# Editing a minibinder against the BAZ1A bromodomain

The surface this binder covers is made mostly of loops, with a few helical residues alongside, and it mixes hydrophobic side chains with polar and charged ones. It belongs to the bromodomain of human Bromodomain adjacent to zinc finger domain protein 1A (BAZ1A).

Target sequence: GGVHELSAFEQLVVELVRHDDSWPFLKLVSKIQVPDYYDIIKKPIALNIIREKVNKCEYKLASEFIDDIELMFSNCFEYNPRNTSEAKAGTRLQAFFHIQAQKL

The starting design, a helical minibinder of 91 residues: SEEEVERLKAALLEVFSALVPALSRRHGRDMVHRVQHELAARLRERAAQGADPDDPVVMIEEAMATLRRKRAETGDPVFDEFEARLRALLQ

Folding the sequences together gives this model.
Amino acid sequence: GGVHELSAFEQLVVELVRHDDSWPFLKLVSKIQVPDYYDIIKKPIALNIIREKVNKCEYKLASEFIDDIELMFSNCFEYNPRNTSEAKAGTRLQAFFHIQAQKL
Amino acid sequence: SEEEVERLKAALLEVFSALVPALSRRHGRDMVHRVQHELAARLRERAAQGADPDDPVVMIEEAMATLRRKRAETGDPVFDEFEARLRALLQ
Repeated sequence: GGVHELSAFEQLVVELVRHDDSWPFLKLVSKIQVPDYYDIIKKPIALNIIREKVNKCEYKLASEFIDDIELMFSNCFEYNPRNTSEAKAGTRLQAFFHIQAQKL
Repeated sequence: SEEEVERLKAALLEVFSALVPALSRRHGRDMVHRVQHELAARLRERAAQGADPDDPVVMIEEAMATLRRKRAETGDPVFDEFEARLRALLQ
């Protein structure tokens, strides 16, 4: 907790957003575009929401931040079959996240 | 104008809610994901060019173009049927 930890969360989110495979995760899935998404995914989350929570200091523990990021990937794998572009992007971004999270 | 936007969003949701199961039955879930992915990519491109990301007219236009491409790829007239439903929303 504290200013240095919050800065680390922000830096990690920025790295995730910059990654080429971030495109499925930048914003919440549109209910209009994907009408059945919210029938299946009960705890939706995306990088813009996580970034806002960091900016508002809503994460008190690193584990809370990590849990939201892992939830984001879990939702992707739950909704999307493994052979989809979304799931493949999620697999690569999650691997990148695990490397970056060692800095926490 | 805001009331018109909300009516278009509701109508668009109704069309897409019918489209998803129709495409899934005829072409499998992979086709549904491909249409959704291509539409999302086009909307990101339009937003980078200054389009309002919440404008349902922009979404309808890009959805119609996506369905036209899938019609050309598959030969399946279901894509024409849904394109026509989307076009009707703009009248």

On binder helix 1, K9, L12, L13, F16 and V20 lie along the target loop running from K31 to P35. On helix 2, H33 meets target Y79 and P81, Q36 meets target V34, and R44 meets target W23. Helix 3 sets M59 against target I32 and Q33.

All structures and outcomes here are computed, and none is measured. Each mutant is made from the best design so far, the incumbent, and compared with it.

## H33Y and R44M

Q: Is H33Y with R44M favourable or unfavourable for binding?

A: Unfavourable, by prediction. Binder H33 rests against target Y79 and P81, and binder R44 against target W23. With a larger ring at one site and no charge at the other, the binder cannot be placed reliably. Neither edit can be blamed alone, and the starting design stays.

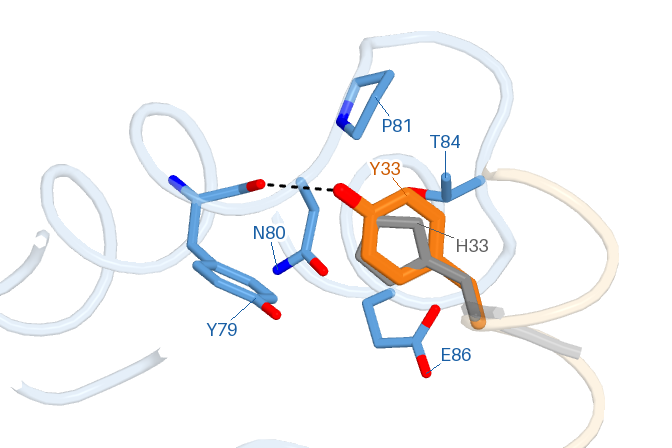
H33Y, with the old side chain in gray, the new one in orange, and target Y79, N80, P81, T84 and E86 in blue. Each close-up shows one of several predicted models, with close polar atoms joined by dashes; the description keeps to bonds found in a majority of the models.

## F16L

Q: Weaker or stronger: the binder with F16L?

A: Stronger, as modelled. On helix 1, phenylalanine touches target I32, Q33 and P35, whereas leucine touches only I32. The smaller side chain may let the helix settle more comfortably against the loop while keeping a hydrophobic partner for I32. F16L is carried forward.

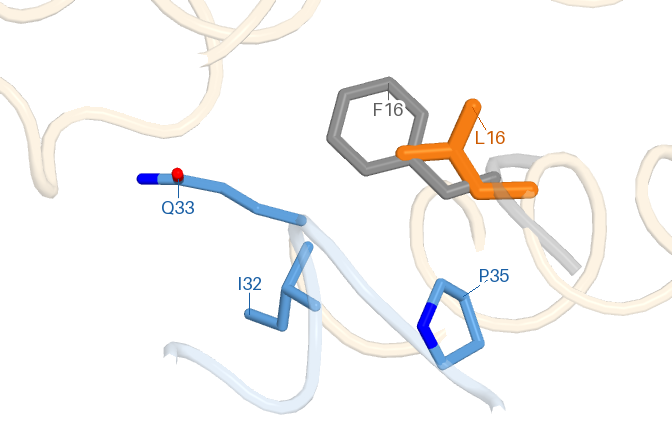
F16L beside target I32, Q33 and P35.

## R44Y

Q: Is complex formation favoured or disfavoured by R44Y?

A: Neither; predicted formation is about the same. Arginine lies against target W23, while tyrosine finds no lasting partner. Binder L13 also loses target I32, and binder H37 loses target E86. The contacts do not explain why these losses are tolerated. The incumbent keeps R44.

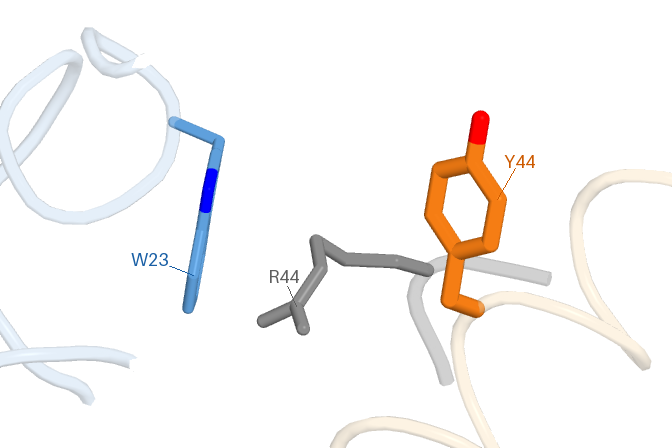
R44Y with target W23.

## Q36Y

Q: What is the call on Q36Y: keep, cut, or indifferent?

A: Cut; computed binding is far worse. In the incumbent, Q36 on helix 2 sits against target V34 and hydrogen bonds to target D36 and Y79. The mutant has no dependable binding position, perhaps because a rigid ring cannot fit where the slim amide does.

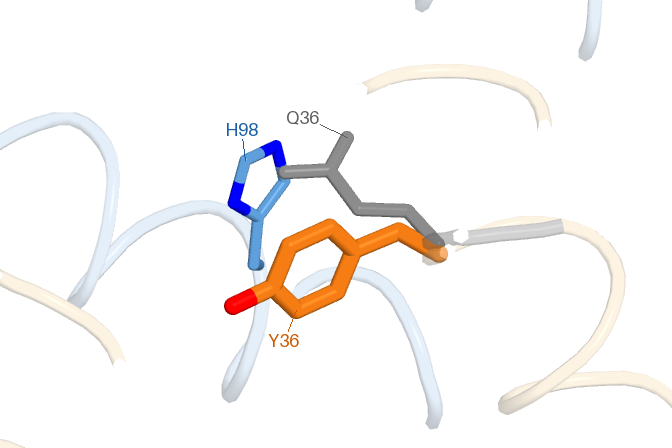
Q36Y near target H98, with the old binder laid onto the new pose.

## R44I

Q: Does the R44I mutant gain or lose affinity compared with the incumbent?

A: It loses predicted affinity. Isoleucine does not hold arginine's contact with target W23, and packing also lapses between binder L13, H33 and H37 and target I32, Y79 and E86, respectively. New hydrogen bonds, from binder R29 to target Y79 and from binder H33 to target N80 and E86, apparently do not compensate. R44 stays.

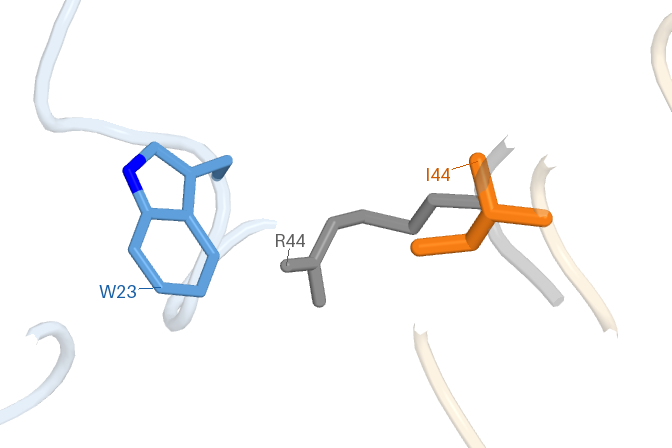
R44I with target W23.

## Q36K

Q: Is Q36K favourable or unfavourable for binding?

A: Strongly unfavourable in the prediction. Glutamine's fit against target V34, D36 and Y79 gives way to an uncertain placement of the whole binder. Lysine might seem a natural partner for the acidic D36, but it cannot accept a hydrogen bond as an amide can, and its charge may be costly to bury. Q36 stays.

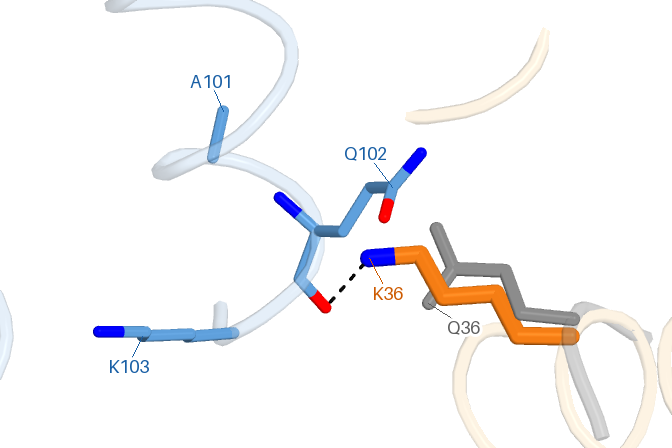
Q36K near target A101, Q102 and K103, with the old binder overlaid on the new pose.

## M59I

Q: Weaker or stronger: the binder with M59I?

A: Neither; expected binding is about level. Methionine and isoleucine both reach target I32 from helix 3, suggesting that either hydrophobic shape serves. Binder L13 loses I32 and binder H37 loses target E86, at little apparent cost. The incumbent retains M59.

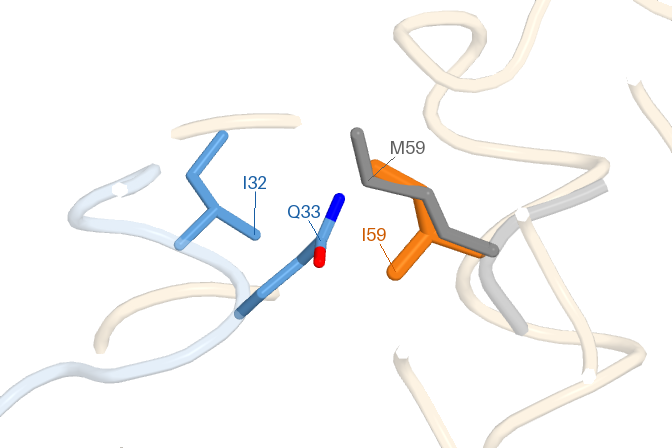
M59I beside target I32 and Q33.

## D30V and Q36L

Q: Is complex formation favoured or disfavoured by D30V with Q36L?

A: Heavily disfavoured, as computed. Binder D30 has no regular target partner, whereas Q36 forms hydrogen bonds to target D36 and Y79 that a leucine side chain cannot make. No convincing complex emerges. The earlier mutants make Q36L the likelier cause, but this pair does not isolate it. Both edits are dropped.

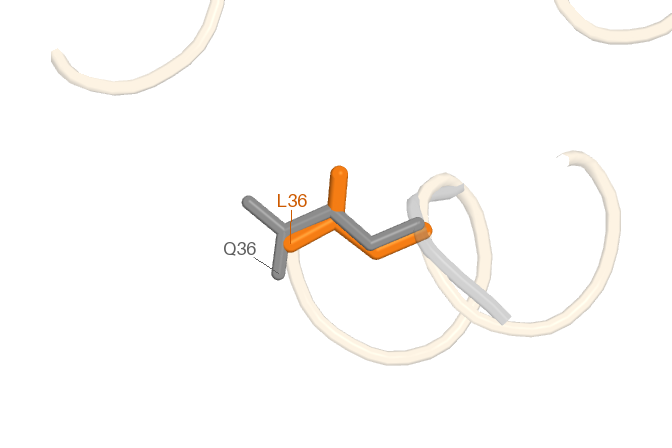
Q36L, with the old binder laid onto the new pose and no target residue close enough to draw.

## R34E

Q: Keep, cut, or indifferent: what about R34E?

A: Keep; predicted binding improves. Neither arginine nor glutamate at this helix 2 position touches the target consistently, so the contacts do not explain the gain. Reversing the charge might act at a distance or within the binder. R34E joins F16L in the incumbent.

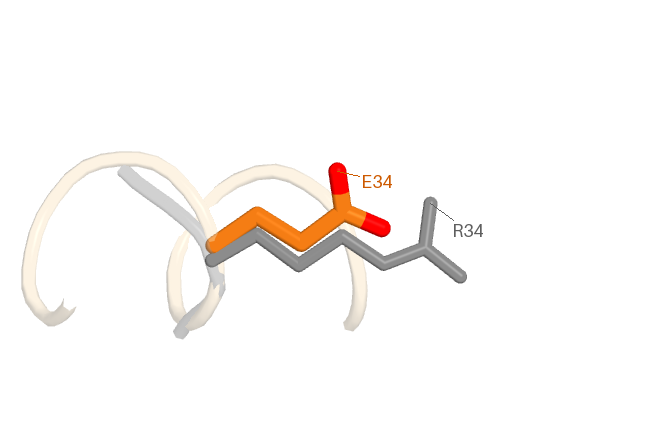
R34E, with no target residue close enough to draw.

## V5T and E34A

Q: Does the mutant with V5T and E34A gain or lose affinity?

A: It gains modelled affinity. Position 5 on helix 1 becomes more polar, and position 34 sheds its new charge. Neither engages the target steadily before or after, leaving the cause and each edit's share unknown. Both are carried forward, so A34 replaces E34.

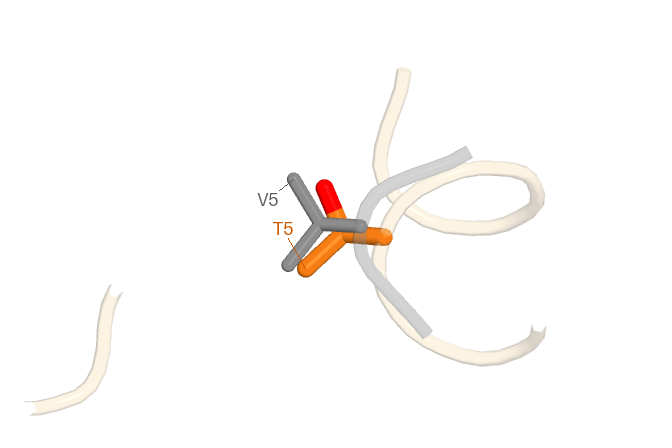
V5T, with no target residue near enough to show.

## R44D

Q: Is R44D favourable or unfavourable for binding?

A: Unfavourable by a large predicted margin. The short, acidic aspartate gives up target W23. Binder H33 loses its packing and backbone hydrogen bond with target Y79 and engages target E86, which binder H37 releases. Binder R29 gains a hydrogen bond to Y79. As with R44I, the effects spread along helix 2, suggesting a shift in how it sits. R44 stays.

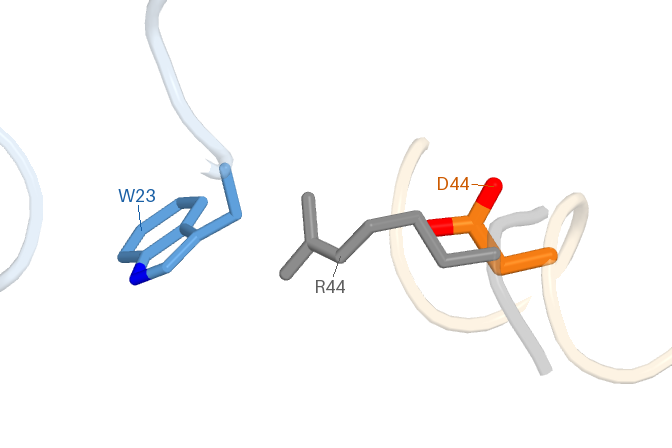
R44D with target W23.

## R29Y

Q: Weaker or stronger: the binder with R29Y?

A: Much weaker, by prediction. In the incumbent, R29 on helix 2 forms a salt bridge with target D36. Neutral tyrosine cannot supply that charge pairing, which may be why the mutant finds no trustworthy position on the target. R29 stays.

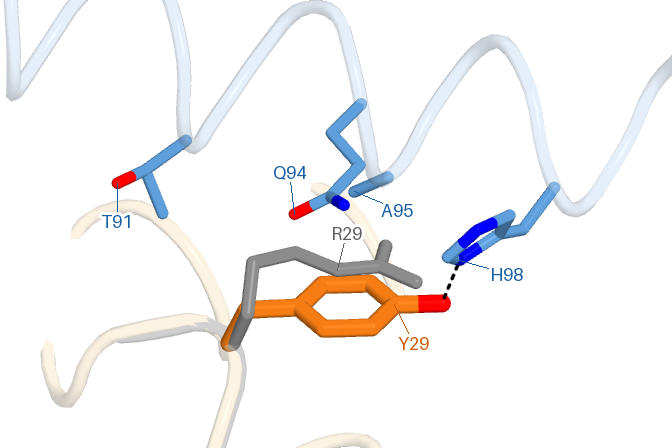
R29Y near target T91, Q94, A95 and H98, with the old binder overlaid on the new pose.

## A40G

Q: Is complex formation favoured or disfavoured by A40G?

A: Strongly favoured, as computed. Alanine and glycine both only graze target Q33, and binder H33 loses its hydrogen bond to the backbone of target Y79, so the contacts do not account for the gain. Removing the methyl group may give helix 2 room to sit better. A40G enters the incumbent.

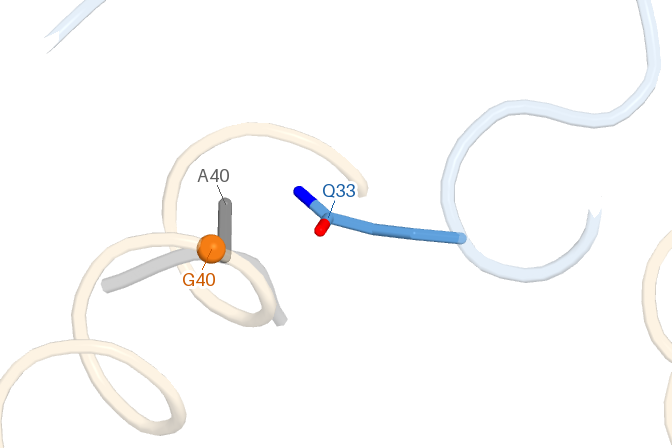
A40G beside target Q33.

## R29F and H33I

Q: What is the call on R29F with H33I: keep, cut, or indifferent?

A: Cut; expected binding worsens sharply. Binder R29 pairs with target D36, and binder H33 nestles against target Y79, P81 and T84. With both made hydrophobic, the binding arrangement is uncertain. Losing the salt bridge is a plausible cause given R29Y, although H33I may contribute.

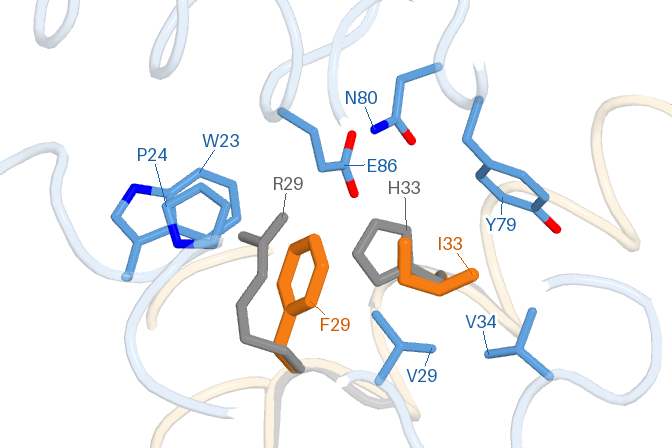
R29F and H33I with target W23, P24, V29, V34, Y79, N80 and E86, the old binder laid onto the new pose.

## L13D

Q: Does the L13D mutant gain or lose affinity compared with the incumbent?

A: It loses affinity in the prediction. On helix 1, leucine lies across target K31, I32 and P35. Aspartate keeps I32 and forms a salt bridge with K31, but lets go of P35, while binder H37 loses target W23. The new charge pair probably does not repay the lost hydrophobic cover. L13 stays.

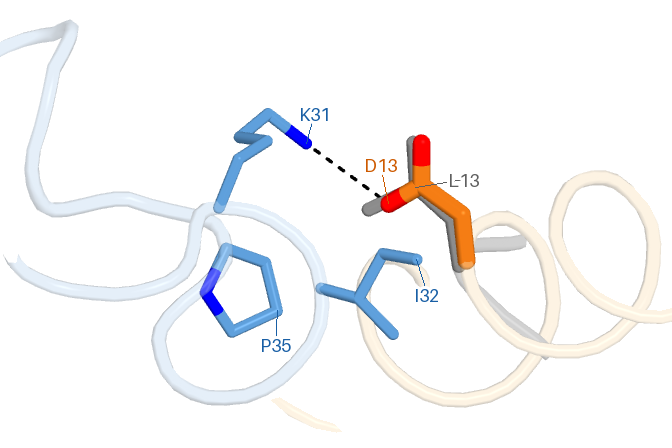
L13D beside target K31, I32 and P35.

## H33L and G40H

Q: Is H33L with G40H favourable or unfavourable for binding?

A: Very unfavourable, as modelled. Binder L33 keeps target Y79 and P81 but loses T84. Binder H40 reaches target W23, where glycine only brushes target Q33. Binder H37 loses target W23 and E86, and binder L13 loses target P35.

Meanwhile, binder R29 gains a hydrogen bond to the target Y79 backbone, and binder D54 a salt bridge with target K27. Bulk at position 40 may push the interface out of register, consistent with A40G, but the edits are not separated here. Neither is kept.

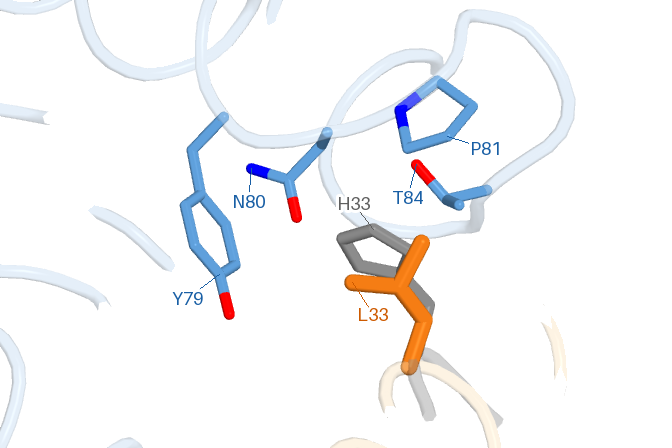
H33L beside target Y79, N80, P81 and T84.

## Q36M

Q: Weaker or stronger: the binder with Q36M?

A: Far weaker, as computed. In this incumbent, Q36 touches target V34 and hydrogen bonds to target Y79. Methionine is similarly long and flexible, yet yields no reliable complex, suggesting that the polar amide matters beyond the space it fills. Q36 stays.

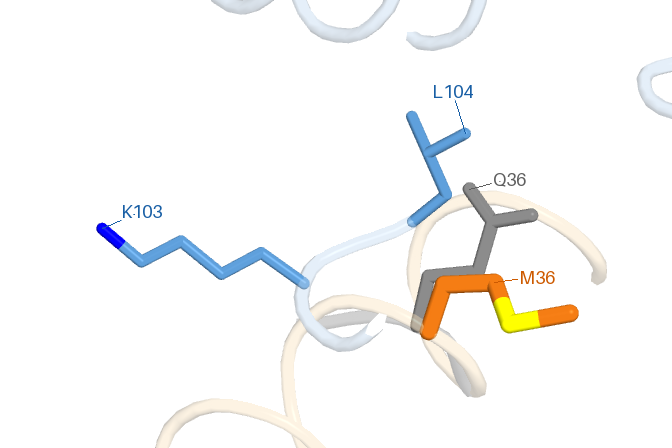
Q36M near target K103 and L104, with the old binder overlaid on the new pose.

## Q36M and R44W

Q: Is complex formation favoured or disfavoured by Q36M with R44W?

A: Greatly disfavoured, by prediction. The amide that bonds to target Y79 and the arginine that meets target W23 are both replaced, and the binder's position is unresolved. Q36M alone already does this, so tryptophan offers no rescue and its own effect is unknown. Both edits are dropped.

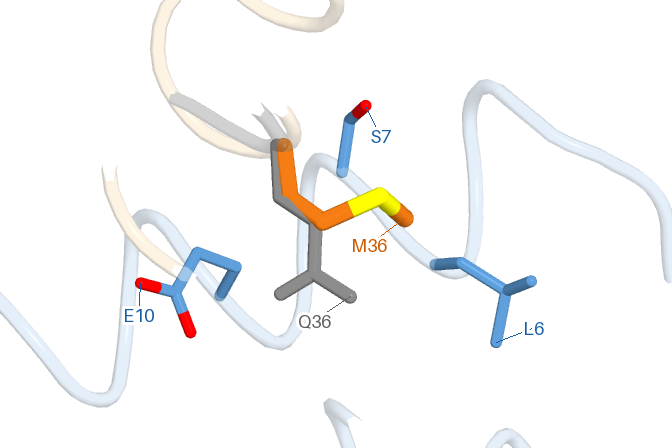
Q36M near target L6, S7 and E10, with the old binder laid onto the new pose.

## The design with V5T, F16L, R34A and A40G

The best design overall: SEEETERLKAALLEVLSALVPALSRRHGRDMVHAVQHELGARLRERAAQGADPDDPVVMIEEAMATLRRKRAETGDPVFDEFEARLRALLQ

It carries V5T, F16L, R34A (by way of R34E) and A40G. Its predicted binding is far better than the starting design's, and its interface is modelled with confidence.

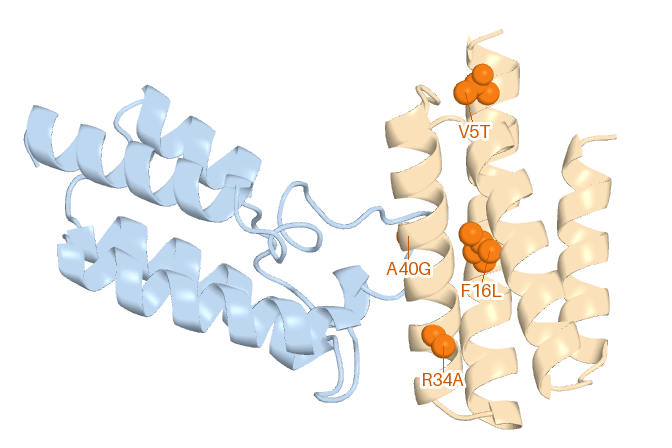
The final complex, with the target in pale blue, the binder in pale orange, and side chains that differ from the start as orange spheres.

## What this target wants from a binder

The predictions favour hydrophobic cover for the target loop around I32 and P35, supplied by binder K9, L12, L13, L16, V20 and M59, with L39 against target Q33. Leucine is preferred to phenylalanine at 16 and to aspartate at 13, while 59 accepts methionine or isoleucine.

On helix 2, they favour specific polar side chains: arginine at 29 for target D36, and glutamine at 36 for target V34 and Y79. Binder H33 covers target Y79, P81 and T84, though it is never edited alone, and binder H37 spans target W23 and E86. At 44, arginine reaches W23 and tyrosine is tolerated, while isoleucine and especially aspartate fare worse. Glycine is preferred at 40, and binder T5 and A34 help as a pair without steady contact.

The predictions argue against replacing binder Q36, removing the charge of R29, or trading the hydrophobic packing of L13 for a salt bridge. Bulk at position 40 is probably best avoided too.